Mutations in a minibinder against a bacterial BppU N-terminal domain-containing protein

Target sequence: MADIKNIRRGDTKKYKVHLRNEETGENIPANGTLTFTLKSDVDLADTEAELQASVTRNDDDINTPDGLLFLIVTAAETKIDIGSYFYDFQFVSDSGEVTTILPRDEDEDEGKVQILPEVTKTV

Starting binder sequence (66 residues): MYVYERDNYYLVAVPLEGGENYFPVEIPKDVRRVIVEFYLDDPDNRLILELWRDDDGRFHYRWRRA

Backbone model:
């Protein structure tokens, strides 16, 4: 699985999960919640995470149209201290199964992303 | 890979590449091929799961990048 790109402080980020029937092109609902978490220390509680953003499938939600999940991390949410953070993407299905999609377990150095300094600071 | 049958769909637990974790996919019983695309903030850096049933009804999967 590919690593995510570093995040410039104050940038909006979008991550997407898309399921579809390959034969018909019709979308298949992604029934669950995708959560992105950044922690300066892996042992922090989630309430102490420097960043956490989630999206849950909802047919009426602009961020889950037609079964797609768009996980939006706002500019305000990425305005955290520059540096190196542990990250993961966790999917929790509606039936309760929990899976860490990224990072993969096989690489000891995977699981970190940098928050890079912004040059423009007026917003 | 584990397959669990439910009333209206199959729950397919697909192994993640290089790890012991599984990604759960709910597949309606009338669907034979599923594509799951993970869009990592770069349109040229997508992680793709292909999941299909063969003529014997067995599920197969393949991870690839695009």
């Amino acid at each position: 699985m590919a690593d995510i790109k570093n995040i410039r402080r104050g940038d909006t980020k979008k991550y997407k999960v898309h399921l579809r029937n390959e034969e018909t092109g019709e979308n298949i609902p992604a029934n669950g919640t995708l959560t992105f978490t950044l922690k300066s220390d892996v042992d922090l509680a989630d309430t102490e995470a420097e960043l956490q953003a989630s999206v849950t499938r909802n047919d009426d939600d602009i961020n889950t149209p037609d079964g797609l999940l768009f996980l939006i991390v706002t500019a305000a949410e990425t305005k955290i201290d520059i540096g190196s953070y542990f990250y993961d993407f966790q999917f929790v299905s509606d039936s309760g199964e929990v899976t860490t999609i990224l990072p993969r377990d096989e690489d000891e150095d995977e699981g970190k992303v940098q928050i890079l300094p912004e040059v423009t600071k007026t917003v | 890979m584990y397959v669990y049958e439910r009333d209206n769909y199959y729950l397919v637990a697909v192994p993640l590449e290089g790890g012991e974790n599984y990604f759960p996919v709910e597949i309606p019983k009338d669907v034979r091929r599923v594509i799951v695309e993970f869009y990592l903030d770069d349109p040229d850096n997508r992680l793709i799961l292909e999941l299909w049933r063969d003529d014997d009804g067995r599920f197969h999967y393949r991870w690839r990048r695009a």

The site centres on a strand of the target, with which the binder's fourth strand pairs antiparallel. Backbone hydrogen bonds join binder R33, I35, E37 and Y39 to target E22, R20, H18 and K16, respectively. Alongside, the binder's third strand and nearby loops cover a largely nonpolar surface that includes target F91, T99, I101 and L102.

All structures and binding effects described here are computed rather than measured, and may be mistaken. Mutations are in the binder, and each variant is made from and compared with the baseline, the best design up to that point.

Variant 1. D41->E lengthens an acidic loop residue that touches target K5 and Y15 and forms a salt bridge with target K13. The prediction places it below the baseline, and it is dropped. No reliable binding arrangement emerges, so new contacts cannot be assigned. Since the charge is unchanged, the loop may be sensitive to side-chain length.

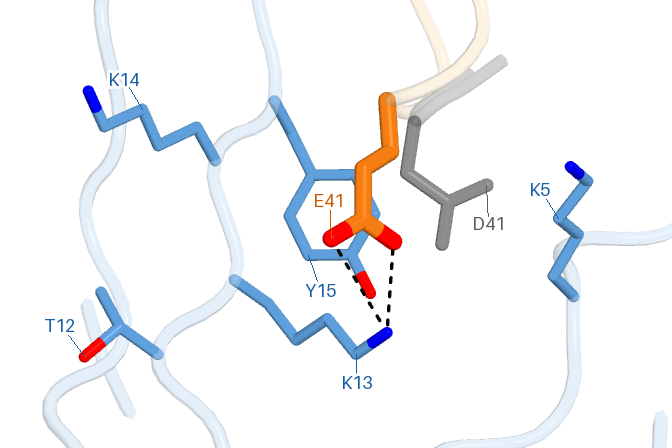
D41->E near target K5, K13 and Y15, with the old side chain in gray, the new one in orange and target residues in blue. Only one of the repeated predictions is pictured each time, with dashes for its possible hydrogen bonds; the text goes by what most predictions agree on, which may be fewer bonds.

Variant 2. F38->Y adds a hydroxyl to a fourth-strand ring that rests against target V17 and I101. The modelled complex appears less stable than the baseline, and F38 stays. The binder's placement becomes uncertain. A plausible reason is that these nonpolar neighbours offer the hydroxyl no hydrogen-bond partner to replace water.

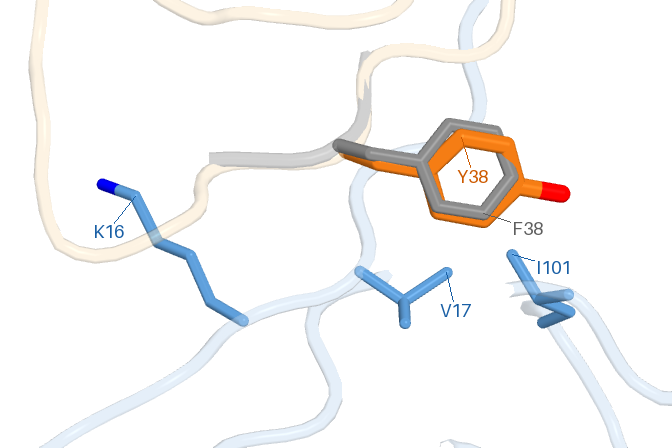
F38->Y with target K16, V17 and I101.

Variant 3. A13->L enlarges a second-strand residue that has no consistent contact with the target. This variant is expected to gain affinity and becomes the baseline. L13 reaches target E97; elsewhere, binder V31 gains contact with target I28, while binder N21 loses its hydrogen bond to target D105. Leucine probably extends the buried surface by lying against the aliphatic part of the glutamate, which alanine is too short to do.

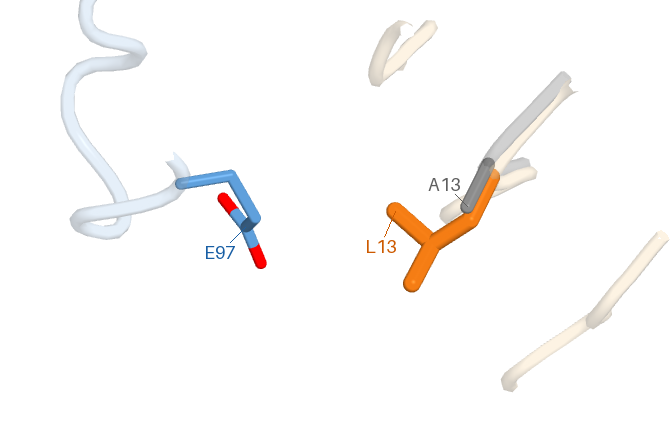
A13->L beside target E97.

Variant 4. L40->K puts a positive charge at a loop position that touches target L102. The predicted effect is a large reduction in binding, and the mutation is discarded. The complex cannot be modelled with confidence. Lysine likely gives up a hydrophobic contact and brings a charge to a place where it is costly to bury.

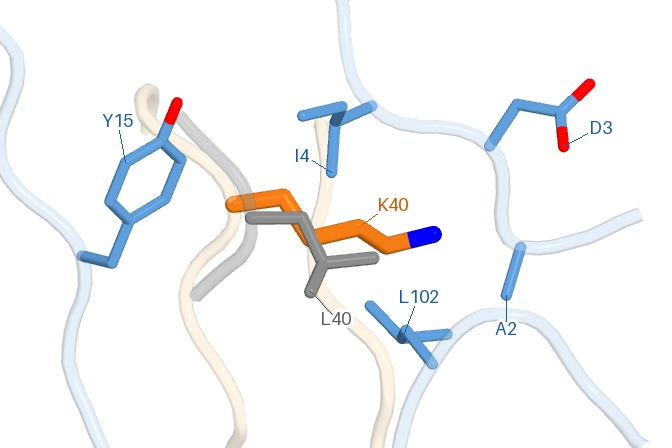
L40->K with target I4, Y15 and L102.

Variant 5. L16->Q substitutes an amide for a loop leucine that lies against target M1 and T99. With it introduced, computed affinity falls, so L16 is retained. Q16 forms hydrogen bonds to target T99 and the backbone of target T100. Binder L47 gains contact with target R104, and binder R33 loses contact with target E23. The new bonds apparently do not repay the loss of leucine's nonpolar fit, perhaps because water satisfies these groups just as well.

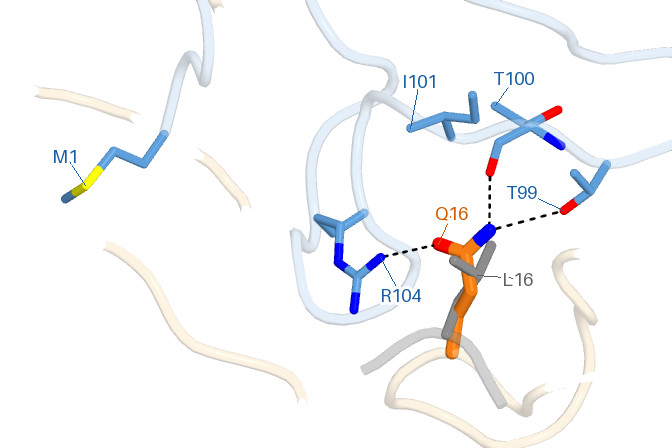
L16->Q with target M1, T99, T100 and R104.

Variant 6. F23->Y adds a hydroxyl to the third-strand ring that sits against target F91 and I101. In a word, the prediction is worse, and the baseline stands. Y23 keeps both contacts, and binder E17 even gains a salt bridge with target R104, so the contacts do not account for the result. As at position 38, an unpaired hydroxyl in nonpolar surroundings may be responsible.

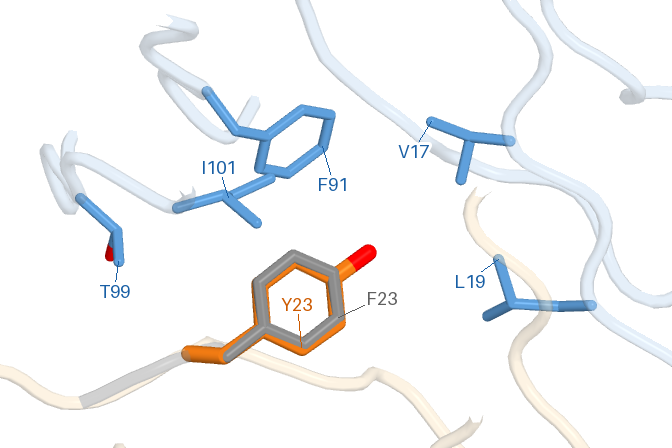
F23->Y with target V17, L19, F91 and I101.

Variant 7. I35->L moves the side-chain branch of a fourth-strand residue that pairs with the backbone of target R20 and lies against target R20 and E22. The calculation ranks it below the baseline, and it is set aside. L35 keeps the backbone bond and the contact with R20 but no longer reaches E22. Binder V31 loses target I28, while binder E17 gains a salt bridge with target R104. Isoleucine, branched at the beta carbon, probably suits the strand better and covers both long target side chains.

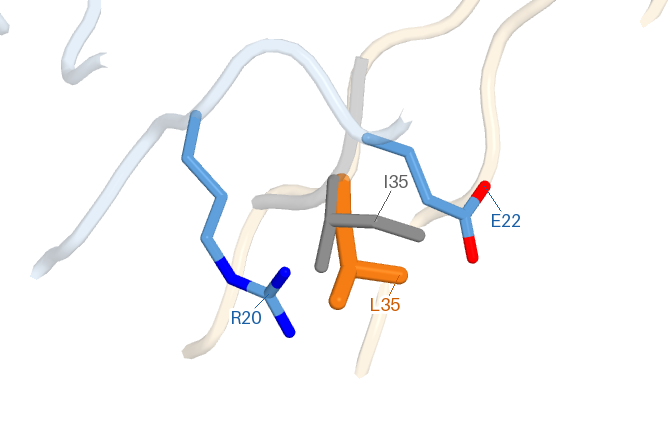
I35->L with target R20 and E22.

Variant 8. E26->A removes a third-strand carboxylate that hydrogen-bonds to target N31. The complex is predicted to be less stable than the baseline, so E26 remains. The model finds no dependable position for the binder. Alanine cannot make the side-chain bond, which may help to locate this edge of the interface.

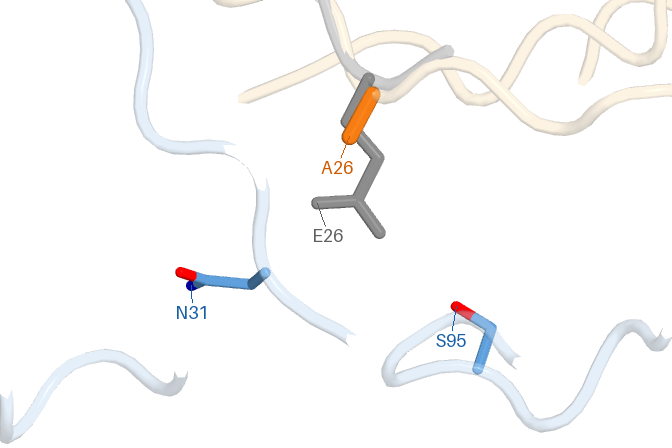
E26->A near target N31 and S95.

Variant 9. L47->Q makes a fifth-strand residue polar where it touches target M1. This variant is expected to gain a great deal of affinity and becomes the baseline, carrying A13->L with it. Q47 hydrogen-bonds to target R104. Binder L16 also gains contact with R104, and binder L40 adds target F89 and I101. The contact of binder V31 with target I28 is lost, as is the salt bridge from binder D42 to target K5. The amide oxygen is a natural acceptor for arginine, and may hold R104 in place while the neighbouring leucines settle more closely against the target.

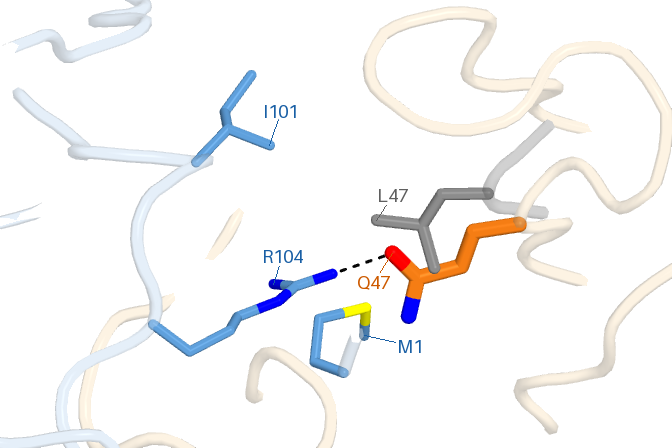
L47->Q with target M1, I101 and R104.

Variant 10. D41->I places a branched hydrophobic residue at the loop aspartate, which in this baseline touches target I4 and L102. It is predicted to reduce binding and is not kept. I41 touches target A2 and L102. Salt bridges form from binder E17 to target R104 and from binder D42 to target K5, but R104 loses both the Q47 hydrogen bond and the L16 contact. Nonpolar neighbours evidently do not guarantee that a nonpolar residue fits; the added bulk may shift the loop.

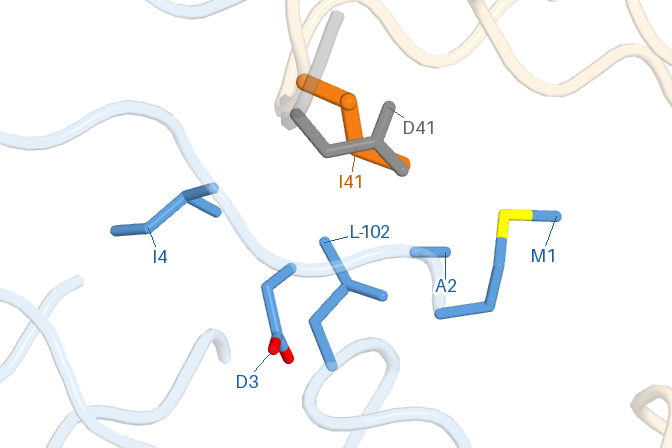
D41->I with target A2, I4 and L102.

Variant 11. I35->T keeps the beta branch but shrinks and polarizes the side chain lying against target R20 and E22. Computed affinity falls sharply, and I35 is retained. No trustworthy complex is obtained. Taken with I35->L, this suggests that the position needs both the shape and the nonpolar bulk of isoleucine.

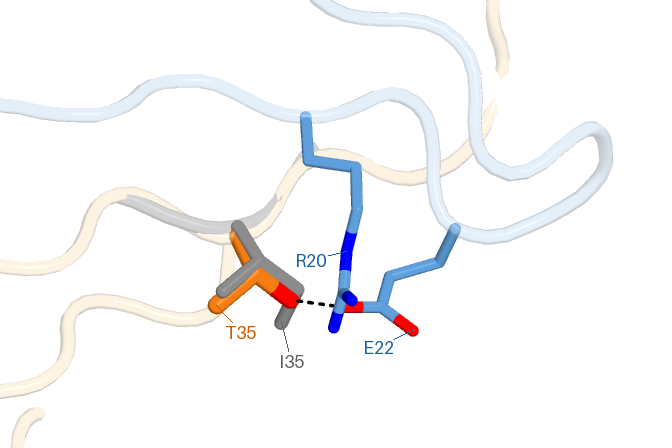
I35->T with target R20 and E22.

Variant 12. V31->N introduces an amide at the loop residue just ahead of the fourth strand, where valine touches target N21. The predicted outcome is much worse, and the baseline is unchanged. The binding arrangement is unresolved, leaving the cause uncertain. Valine may supply a small nonpolar contact, or shape the entry into the paired strand, in a way that asparagine cannot.

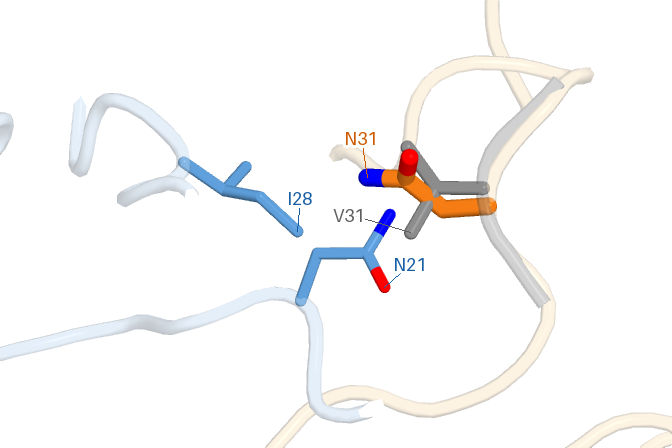
V31->N near target N21 and I28.

Variant 13. D41->Y sets a large aromatic residue where aspartate touches target I4 and L102. The prediction puts it far below the baseline, and it is rejected. Y41 touches target A2 and L102. Binder L40 gains target Y15 and binder D42 forms a salt bridge with target K5, while binder L16 loses target R104. The ring may be too large to fit beside the target's N-terminal segment without rearranging the interface.

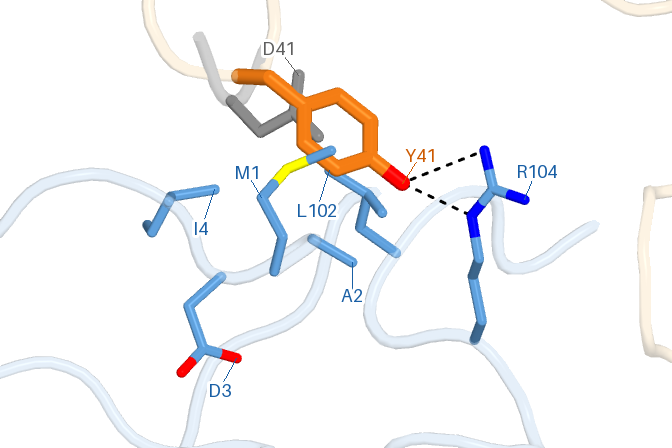
D41->Y with target A2, I4, L102 and R104.

Variant 14. D41->L exchanges the aspartate next to target I4 and L102 for a nonpolar residue with similar branching. The modelled complex appears far less stable, and D41 stays. L41 keeps both contacts and adds target D3. Binder P28 and V31 gain target I28, and binder R33 lies closer against target E22. However, binder E26 loses its hydrogen bond to target N31, and binder L16 and Q47 lose their hold on target R104. Changes this widespread suggest that the binder shifts, trading specific bonds for less useful contacts.

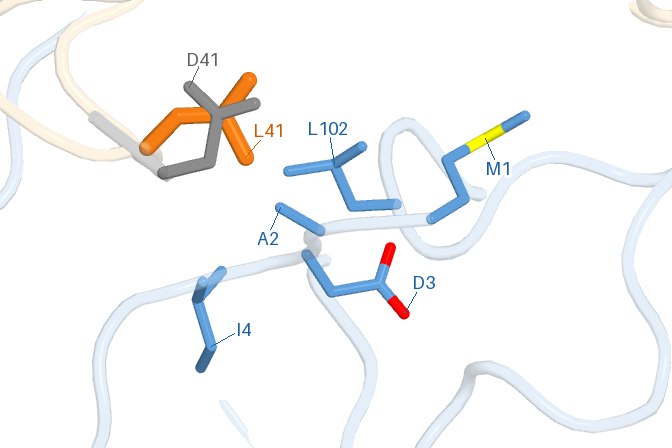
D41->L with target D3, I4 and L102.

Variant 15. E17->R reverses the charge of a loop residue that only grazes target R104. This variant is expected to lose much of its affinity and is discarded. R17 likewise makes only marginal contact with R104, but binder L16 loses that residue and binder D41 loses target L102. Repulsion between the two arginines is a reasonable explanation, since charges can act without close contact.

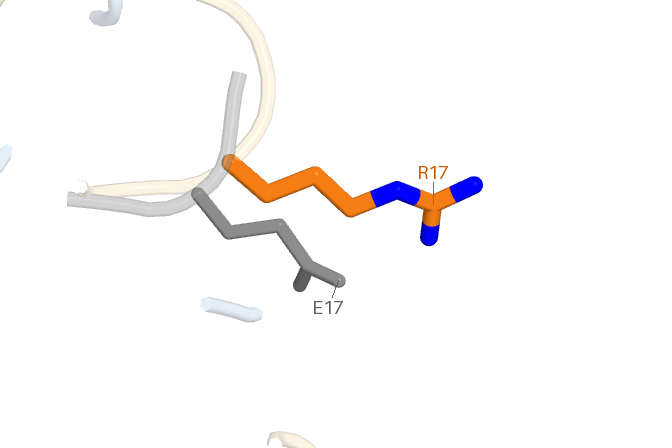
Close-up of E17->R, with no target residue near enough to be drawn.

Variant 16. L16->Y enlarges the loop leucine, which now rests against target T99 and R104. The predicted effect is a severe reduction in binding, so L16 is kept. The model yields no credible placement of the binder. Together with L16->Q, this points to a position that prefers a medium-sized aliphatic residue to a polar or bulky one.

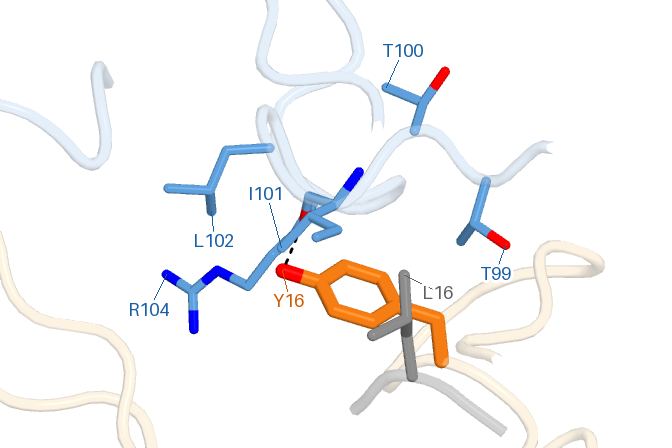
L16->Y with target T99, I101, L102 and R104.

Variant 17. D41->F introduces an aromatic ring without a hydroxyl at the aspartate beside target I4 and L102. Computed affinity drops steeply, and the baseline holds. F41 keeps L102 but loses I4, and binder D42 gains contact with target K5; these small changes do not explain the size of the drop. Glutamate, isoleucine, tyrosine, leucine and phenylalanine all fare worse than aspartate here, suggesting that the loop depends on a side chain both short and polar.

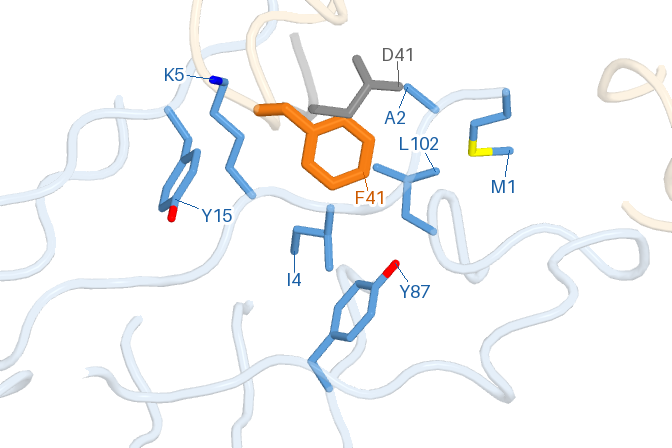
D41->F with target I4, K5, Y15 and L102.

The best design overall is variant 9, which carries A13->L + L47->Q. It is predicted to bind far better than the starting design, with a confidently modelled interface.

Final binder sequence: MYVYERDNYYLVLVPLEGGENYFPVEIPKDVRRVIVEFYLDDPDNRQILELWRDDDGRFHYRWRRA

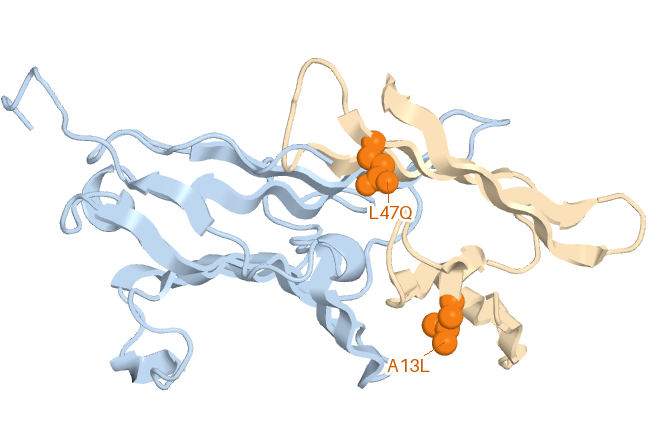
The whole final complex, with the target in pale blue, the binder in pale orange and the side chains that differ from the start as orange spheres.

For this target, the predictions favor a binder that pairs its backbone with the strand from target K16 to E22, with isoleucine at binder position 35 across target R20 and E22 and valine at position 31 leading in. They favor phenylalanines at binder 23 and 38 and leucine at 40 over the nonpolar surface of target V17, F89, F91, I101 and L102, with leucine at 13 reaching target E97. Target R104 is best met by glutamine at binder 47 and leucine at 16, with an acidic residue nearby at 17. Binder E26 should keep its hydrogen bond to target N31, and position 41 should remain aspartate. The predictions disfavor hydroxyls or charge on the nonpolar surface, a positive charge at binder 17, polar or bulky replacements at 16, and longer or hydrophobic residues at 41, even when such changes add contacts.